Mutating a helical minibinder against a putative glycoside hydrolase

The surface that the binder covered on its target, a putative glycoside hydrolase from Diatrypaceae, centred on a helix carrying both charged and nonpolar side chains. Around it lay the loop following that helix, a greasy helix near the N terminus, and the C-terminal tail. All structures here were computed rather than measured, and every effect on binding was a prediction drawn from the modelled interface.

Target sequence: MAIFKSILLAISAATLAASSPVGNYNINDKTAHVARAGPILYSGPWQSFPGADTWLSYDQLFETNRPFMAMTGSTAGDIEKIDVAVRAISASVGVPANVLLSIIMQESHGNVGAPVTSSPEGIPTGGLMQCYGCPGYEGQYNLSQDQINGMIQGGAEHYKGNMANWGNSGDPSTIYPALREYNSGNVNADNLSDGRGATPEYVSDVSQRLGGWAD

Starting binder, 93 residues: MSEEEEEEREEHMYSREHVEDIAKSILDLVDYEEAQGHPDNEDELDEIKDILKEILKYLKKNPDDDEIAREQYKIIREVLSELLPIVFELRRQ

Folding the sequences together gives this model.
Amino acid sequence: MAIFKSILLAISAATLAASSPVGNYNINDKTAHVARAGPILYSGPWQSFPGADTWLSYDQLFETNRPFMAMTGSTAGDIEKIDVAVRAISASVGVPANVLLSIIMQESHGNVGAPVTSSPEGIPTGGLMQCYGCPGYEGQYNLSQDQINGMIQGGAEHYKGNMANWGNSGDPSTIYPALREYNSGNVNADNLSDGRGATPEYVSDVSQRLGGWAD
Amino acid sequence: MSEEEEEEREEHMYSREHVEDIAKSILDLVDYEEAQGHPDNEDELDEIKDILKEILKYLKKNPDDDEIAREQYKIIREVLSELLPIVFELRRQ
């Protein structure tokens, strides 16, 4: 019921765009988006994070994330190529597709033109998975399949290597410590939210992306 | 990124074609959720679809108006932000 009223007010403003006081209806109030519905911060060992029974299928996650990828600037063609790449690379490298997509969303939100940063030695960190030594196409869109594949392949191989360090299974006992390692390079297994100088909430956020959280 | 590259990115971000693609992706999400069988929220999802379809009609009627595309982008963002809590709640049922 409440959503009907909010959406109807926004649409009424849209049809009267030239004269509408749209800004007065909290359209500019980013905190009006259910701030309390943001991700919860999990911490501790992998057992303290959401279980695999909370994970959605790749198809469900892809449809949930599609509009968020589009809002980064990625075109419909780019997004379809991400789908093709994730499915193919998941099968060839051995990383679950839903996990691979969740890492892509965490690192770049599916922005094929995501910024590229370089080390002082000139080694890039870029692309859809923001992996060290991986290509990126900053500010570029409508990329080829080969370009999009290349932005995912190296990160998938890196993450697969991390999985091997943690039992090489498809369940949380491997997936969550491997995520910590992907982000921070080393792991405090007693607390996967110990960021070790990187992003403390990385494993917590990605574990919830697997359950359908998106931004 | 140079000022020229930032301007090109903004032109792409708010182009009519891109704004239409965002609206269509949200319609795809709603269609996917409806296919899962959520009868208690069917009216809410149908209303969201109607709103997005009206936005698409408006964009098509005004294909060369960059200000309309920018305005509709803002509304589409609000629609998506209102939709996500509903989708999460539907998945818990």

The binder's second helix lay along target residues Gln60 to Gly73, while its fourth met target Pro67, Phe68 and Met71 and reached the tail at Gly212. Each trial mutated the best design so far, called the baseline, and was compared with it.

Trial 1 combined E44I/E71Y/L84I/R91H. Binder Glu44, Glu71 and Leu84 had rested on target Phe4, Ala17 and Phe68, respectively, while binder Arg91 lay against target Leu56 and hydrogen bonded to Thr64. Once these mutations were introduced, the design became a much weaker binder in the prediction and was dropped. It could not be placed reliably on the target, so there were no new contacts to interpret and no single mutation to blame.

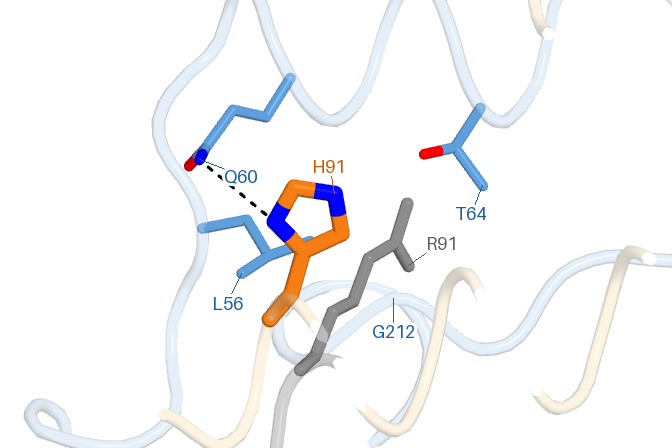
R91H is shown with target Leu56, Gln60, Thr64 and Gly212, with the old side chain gray, the new one orange and target residues blue. Only one of the repeated predictions is pictured each time, with dashes for its possible hydrogen bonds; the description keeps to bonds found in a majority of the models.

Trial 2 made S25T/L29K/I48R/E78A. Binder Ser25 had sat against target Arg66 and Pro67, and binder Leu29 against target Glu63 and Thr64. Binder Ile48 had no lasting contact, and Glu78 grazed target Ile27. What happened to predicted binding was that it fell sharply, and the baseline stood. The binder took a different position, with none of the new residues holding the target. A charge replacing Ile48 may have disturbed the binder's own helical packing, but this was never tested alone.

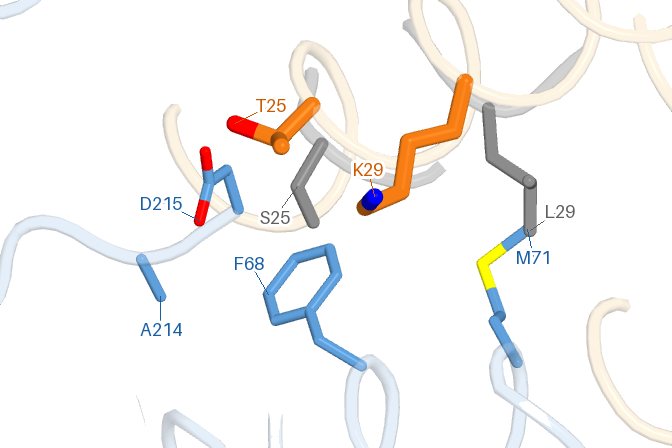
L29K and S25T are shown near target Phe68, Met71, Ala214 and Asp215, with the old binder laid onto the new pose.

Trial 3 made Y73I in the fourth helix, where the tyrosine had leaned on target Met71. The predicted change in binding was a decrease, so tyrosine stayed. Isoleucine still reached Met71, but the binder shifted and lost contacts with target Thr72, Glu63 and Val34. Methionine often packs well against aromatic rings, and the shorter, branched side chain probably supported this arrangement less well.

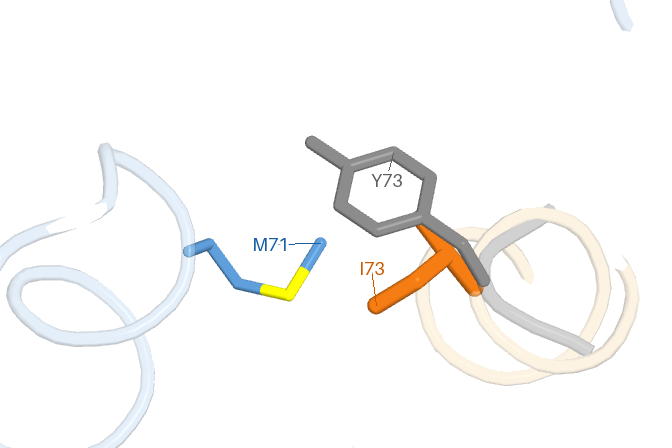
Y73I is shown beside target Met71.

Trial 4 combined Q36L/I75H/E82P/L84D. Binder Gln36 had no regular partner, while Ile75, Glu82 and Leu84 in the fourth helix touched target Ala14, Ile7 and Phe68, respectively. With these mutations in place, the design became a far weaker predicted binder and was discarded. Leu36 and His75 only brushed the target, Pro82 lost contact, and Asp84 traded target Phe68 for a hydrogen bond to the Ala214 backbone. Proline within a helix and a charge beside an aromatic patch were both plausible costs.

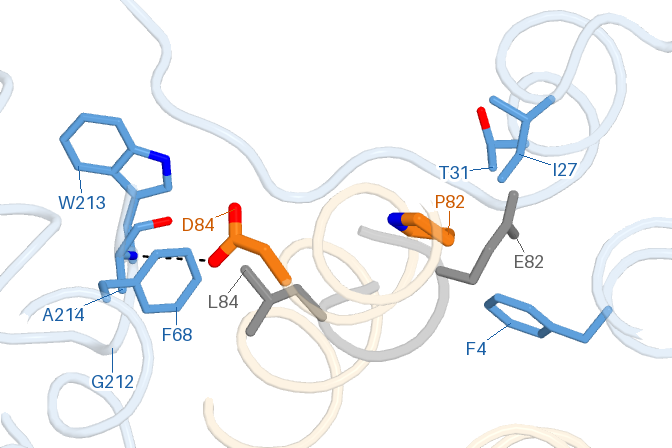
E82P and L84D are shown with target Phe4, Ile27, Thr31, Phe68 and Gly212 to Ala214.

Trial 5 made L29K alone, replacing the second-helix leucine that lay on target Glu63 and Thr64. Predicted binding stayed about where it was, and leucine was retained. The lysine skimmed Thr64 and formed no salt bridge with Glu63, while the binder shifted, losing some contacts and gaining others. L29K by itself therefore did not account for the loss in trial 2.

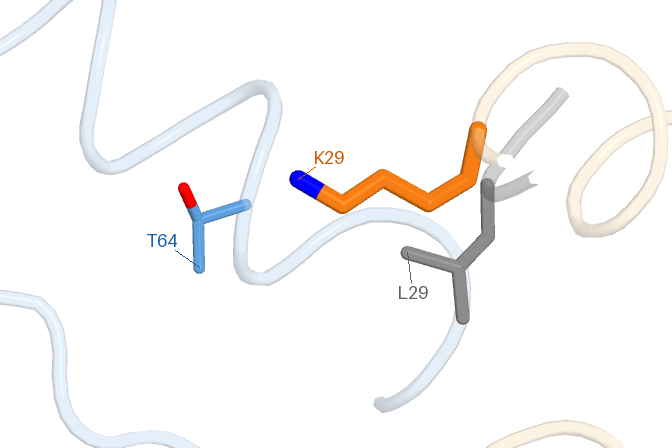
L29K is shown near target Thr64, with the old binder laid onto the new pose.

Trial 6 made E33D/I48M/I55V/E82R. Of the original binder residues, only Glu82 had a consistent partner, target Ile7. The computed effect on binding was a decrease, leaving the baseline unchanged. None of the new side chains held the target, although binder Arg9 gained a hydrogen bond to target Tyr141. Losing the Ile7 contact may have mattered, as may altered packing around the binder's third helix, where both isoleucines sat.

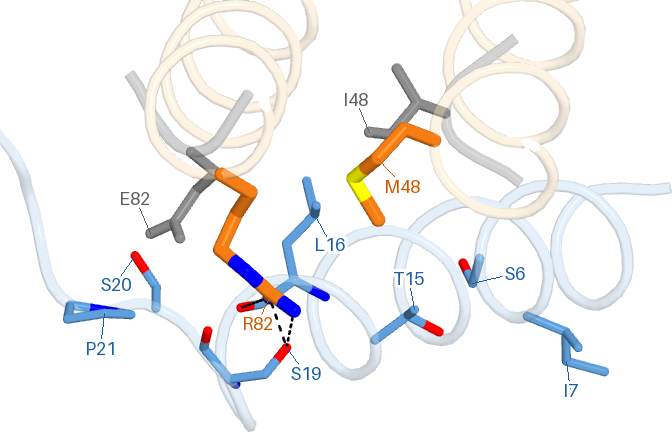
E82R and I48M are shown with target Ser6, Ile7, Thr15, Leu16 and Ser19 to Pro21.

Trial 7 made L29Y, again replacing the leucine against target Glu63 and Thr64. Once tyrosine was introduced, the design was predicted to bind much more weakly and was set aside. No dependable placement on the target emerged. Since flexible lysine had been tolerated here, a reasonable inference was that a broad, rigid ring did not fit between the facing helices.

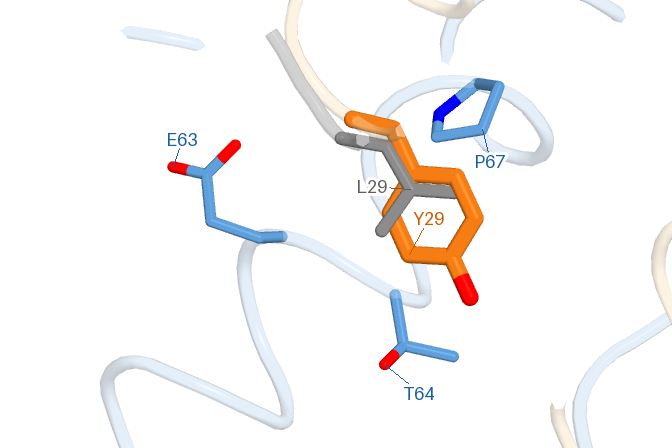
L29Y is shown with target Glu63, Thr64 and Pro67.

Trial 8 made L84N in the fourth helix, where leucine had touched target Phe68. What happened to modelled binding was that it held roughly steady, so the mutation was not kept. Asparagine preserved the Phe68 contact and hydrogen bonded to the backbone of target Gly212 and Ala214. Those bonds may merely have repaid the cost of taking an amide out of water, along with the packing lost elsewhere as the binder shifted.

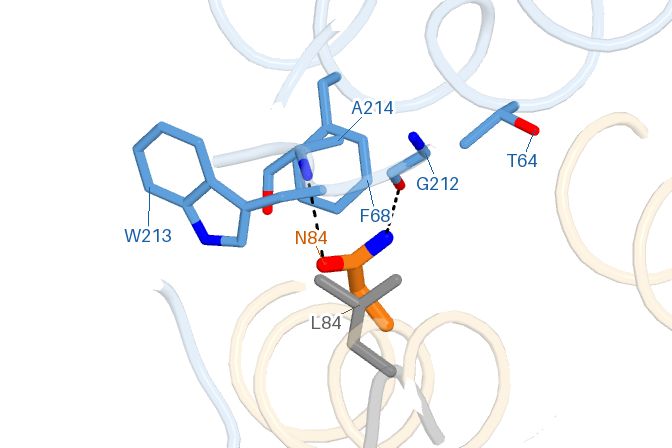
L84N is shown with target Thr64, Phe68, Gly212, Trp213 and Ala214.

Trial 9 made F88Y, a turn further along that helix, where phenylalanine had rested on target Gly212. The predicted change in binding was a large increase, and this design became the baseline. Tyrosine kept the packing and added a hydrogen bond to the Gly212 backbone, while a shift separated binder Pro85 from target Val34. The added hydroxyl probably suited this site because it could engage the tail's exposed backbone without sacrificing the ring.

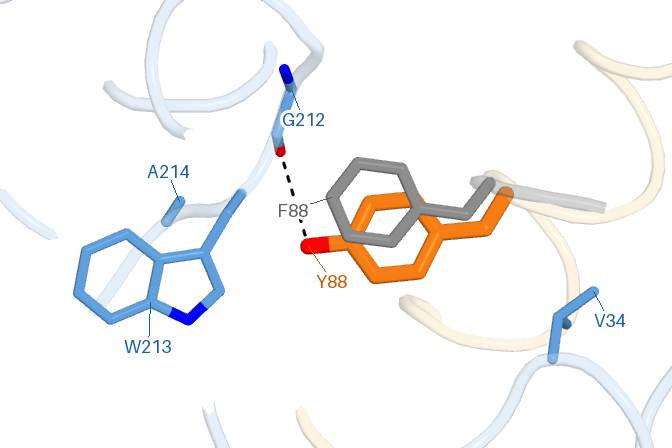
F88Y is shown with target Val34 and Gly212 to Ala214, with the old binder laid onto the new pose.

Trial 10 combined H18Y/E33P/E44K/E89D. Binder His18 had hydrogen bonded to the backbone of target Ala70 and nestled against Ala70 and Gly73. Binder Glu33 and Glu89 lightly touched target Gln60 and Val34, and Glu44 now had no stable partner. Once mutated, the design became a much weaker predicted binder and was dropped. Its position was too uncertain to read contacts from, but losing the histidine and putting proline in the second helix were both possible causes.

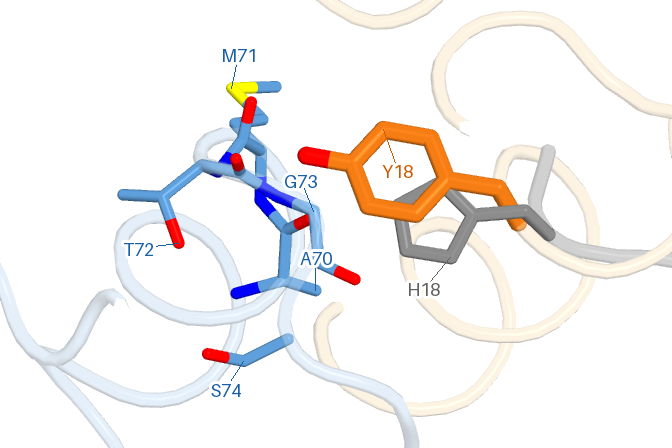
H18Y is shown with target Ala70 to Ser74, with the variant laid onto the earlier design's pose.

Trial 11 made H18Q alone, replacing the same second-helix histidine beside target Ala70 and Gly73. Predicted binding went down steeply, and histidine stayed. Glutamine lost the backbone hydrogen bond and only grazed Gly73. Binder His12 also lost its bond to target Gly73 and its packing on Gly73 and Tyr141. The His18 ring thus appeared to position this whole end of the interface, which a flexible amide did not do despite its ability to hydrogen bond.

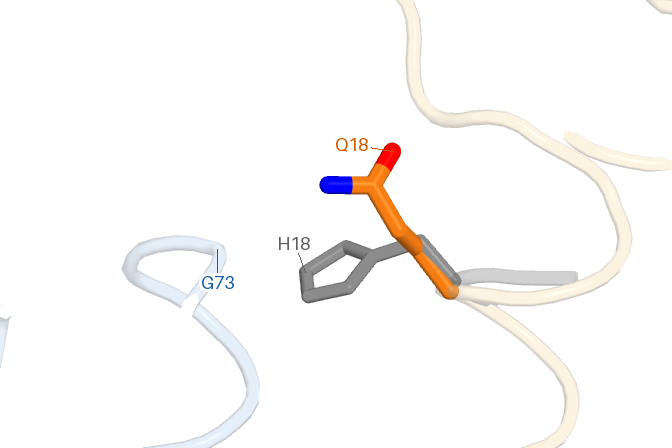
H18Q is shown near target Gly73, with the old binder laid onto the new pose.

Trial 12 made S25A/Y32F/E71K/L84M. Binder Ser25 had touched target Arg66 and Pro67, and binder Tyr32 covered target Asp59, Gln60 and Glu63. Binder Glu71 had no persistent contact in this baseline, and Leu84 met target Phe68. The computed change in binding was an increase, and all four mutations passed into the baseline. Ala25, Phe32 and Met84 kept their predecessors' partners, and Lys71 brushed target Val22. Binder Tyr73 regained target Met71, while binder Tyr88 gave up target Gly212, hydrogen bond included, and settled against Trp213. Alanine's preference for helices, the less polar ring and methionine's flexibility could each have helped, but none was isolated.

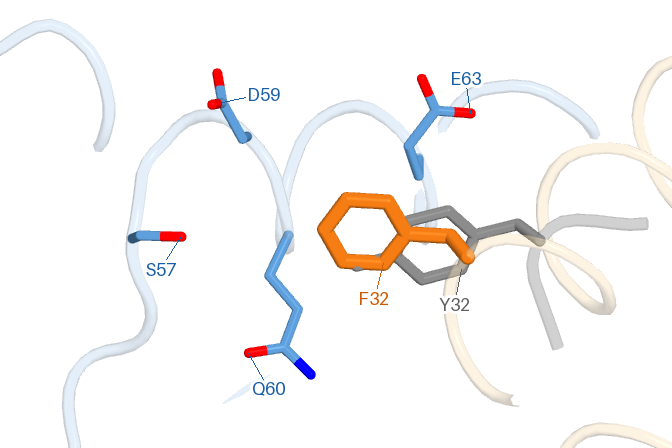
Y32F is shown with target Ser57, Asp59, Gln60 and Glu63.

Trial 13 combined I22V/E33A/M84L/I86V. Binder Ile22 had lain on target Ala70 and Met71, Glu33 had skimmed target Gln60, and Met84 and Ile86 had met target Phe68 and Phe4. With these mutations introduced, the design was expected to bind far more weakly and was not kept. Ala33 lost its faint contact, but the other new residues retained their partners, and binder Tyr73 left target Met71. Several trimmed side chains might together have loosened the fit, though the contacts did not explain so large a loss.

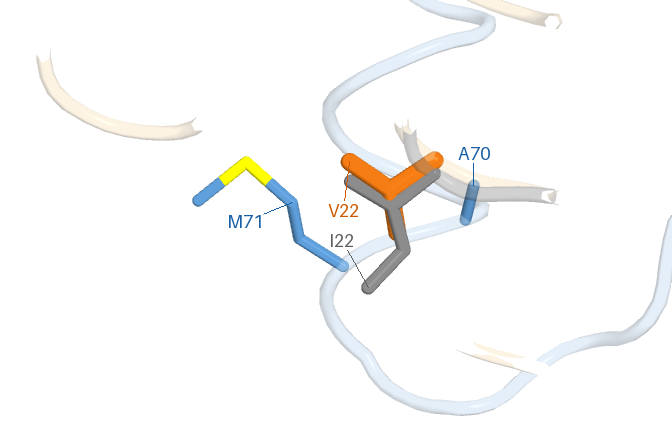
I22V is shown with target Ala70 and Met71.

Trial 14 made M13L/I22V/D66Q/R91L. Binder Met13 had touched target Thr72, Ile22 had met target Ala70 and Met71, and Asp66 had no regular contact. Binder Arg91 had lain along target Leu56 and Gln60 and hydrogen bonded to Thr64. What happened to predicted binding was that it hardly moved, so the baseline remained. Leu13 made only glancing contacts, Val22 kept its partners, Gln66 stayed unengaged, and Leu91 kept the packing without the bond. A new hydrogen bond from binder Asp21 to the backbone of target Ala76 may have compensated. I22V thus seemed unlikely to explain trial 13 alone.

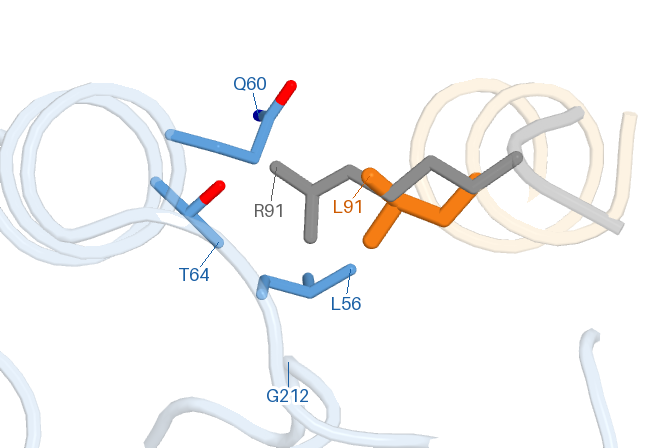
R91L is shown with target Leu56, Gln60, Thr64 and Gly212.

Trial 15 combined I26Y/F32L/E33K/E54V. Binder Ile26 had rested on target Pro67, and Phe32 on target Asp59, Gln60 and Glu63, while the glutamates just reached target Gln60 and Thr15. The predicted change in binding was a large decrease, and the variant was discarded. Tyr26 still met Pro67, but Leu32 only grazed Glu63, and Lys33 and Val54 held nothing on the target. Binder Asp28 lost its salt bridge to target Arg66, and binder Leu29 left target Glu63 and Thr64. Added bulk at position 26 and lost coverage at 32 may have unseated the second helix.

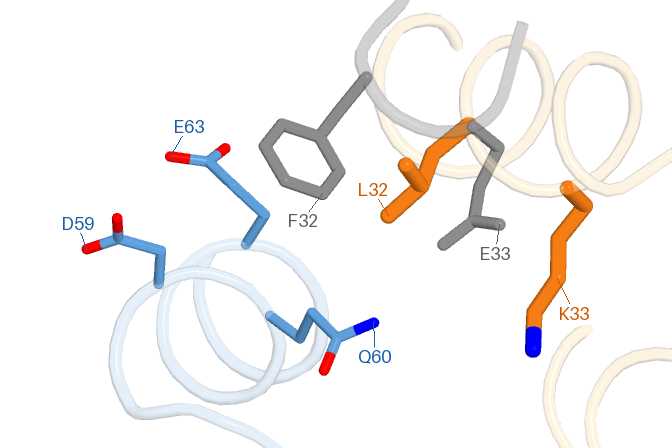
F32L and E33K are shown with target Asp59, Gln60 and Glu63.

Trial 16 made K71R in the fourth helix, where lysine had lightly touched target Val22. Once arginine was introduced, the design became neither a tighter nor a weaker binder in the prediction, and lysine stayed. Arginine only brushed target Ala14, suggesting that exchanging one positive side chain for another mattered little at this edge.

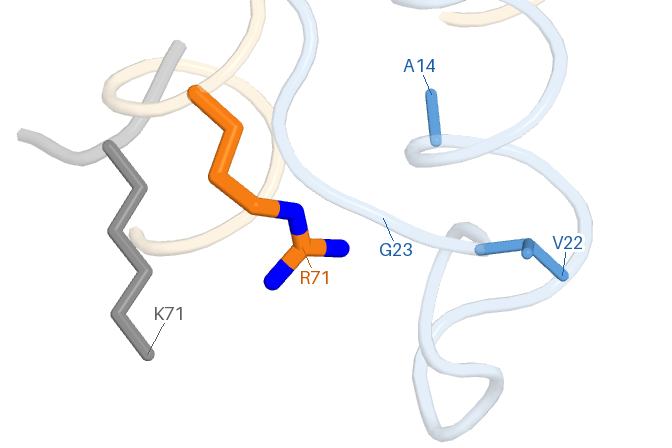
K71R is shown with target Ala14, Val22 and Gly23.

The best design overall came from trial 12 and carried S25A/Y32F/E71K/L84M/F88Y. It was predicted to bind far better than the start, and its interface was modelled with confidence.

Final binder sequence: MSEEEEEEREEHMYSREHVEDIAKAILDLVDFEEAQGHPDNEDELDEIKDILKEILKYLKKNPDDDEIARKQYKIIREVLSELMPIVYELRRQ

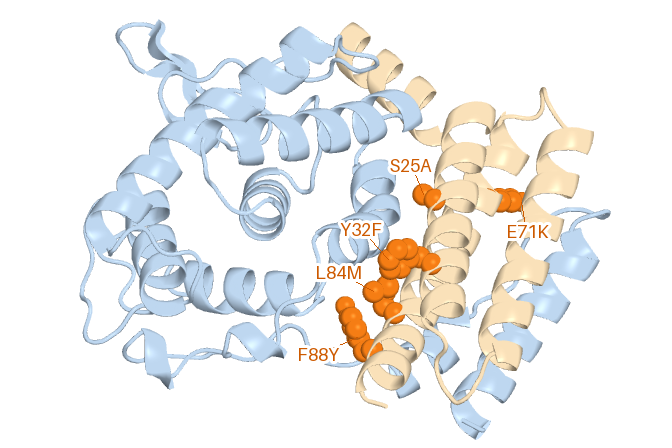
The whole final complex is shown with the target pale blue, the binder pale orange and the side chains that differ from the start as orange spheres.

The predictions favored, most clearly, rings able to hydrogen bond to the target's backbone. Binder His18, alongside His12, held the region of target Ala70 and Gly73. Binder Tyr88 held the tail, finally packing on target Trp213 and bonding to the Ala214 backbone. Between these sites, tyrosine was preferred to isoleucine at binder position 73, against target Met71. With less direct evidence, the favored design laid nonpolar Ile22, Ala25, Ile26, Leu29 and Phe32 along the target's central helix, placed Leu80 and Met84 on target Phe68, and paired Asp28 with target Arg66.

The changes to avoid, by these predictions, were glutamine at binder position 18, tyrosine at 29 and isoleucine at 73. Helical prolines and replacements of Ile48 or Glu82 were also suspect, though seen only in combinations. Lysine at 29, asparagine at 84 and arginine at 71 were tolerated but brought no predicted gain.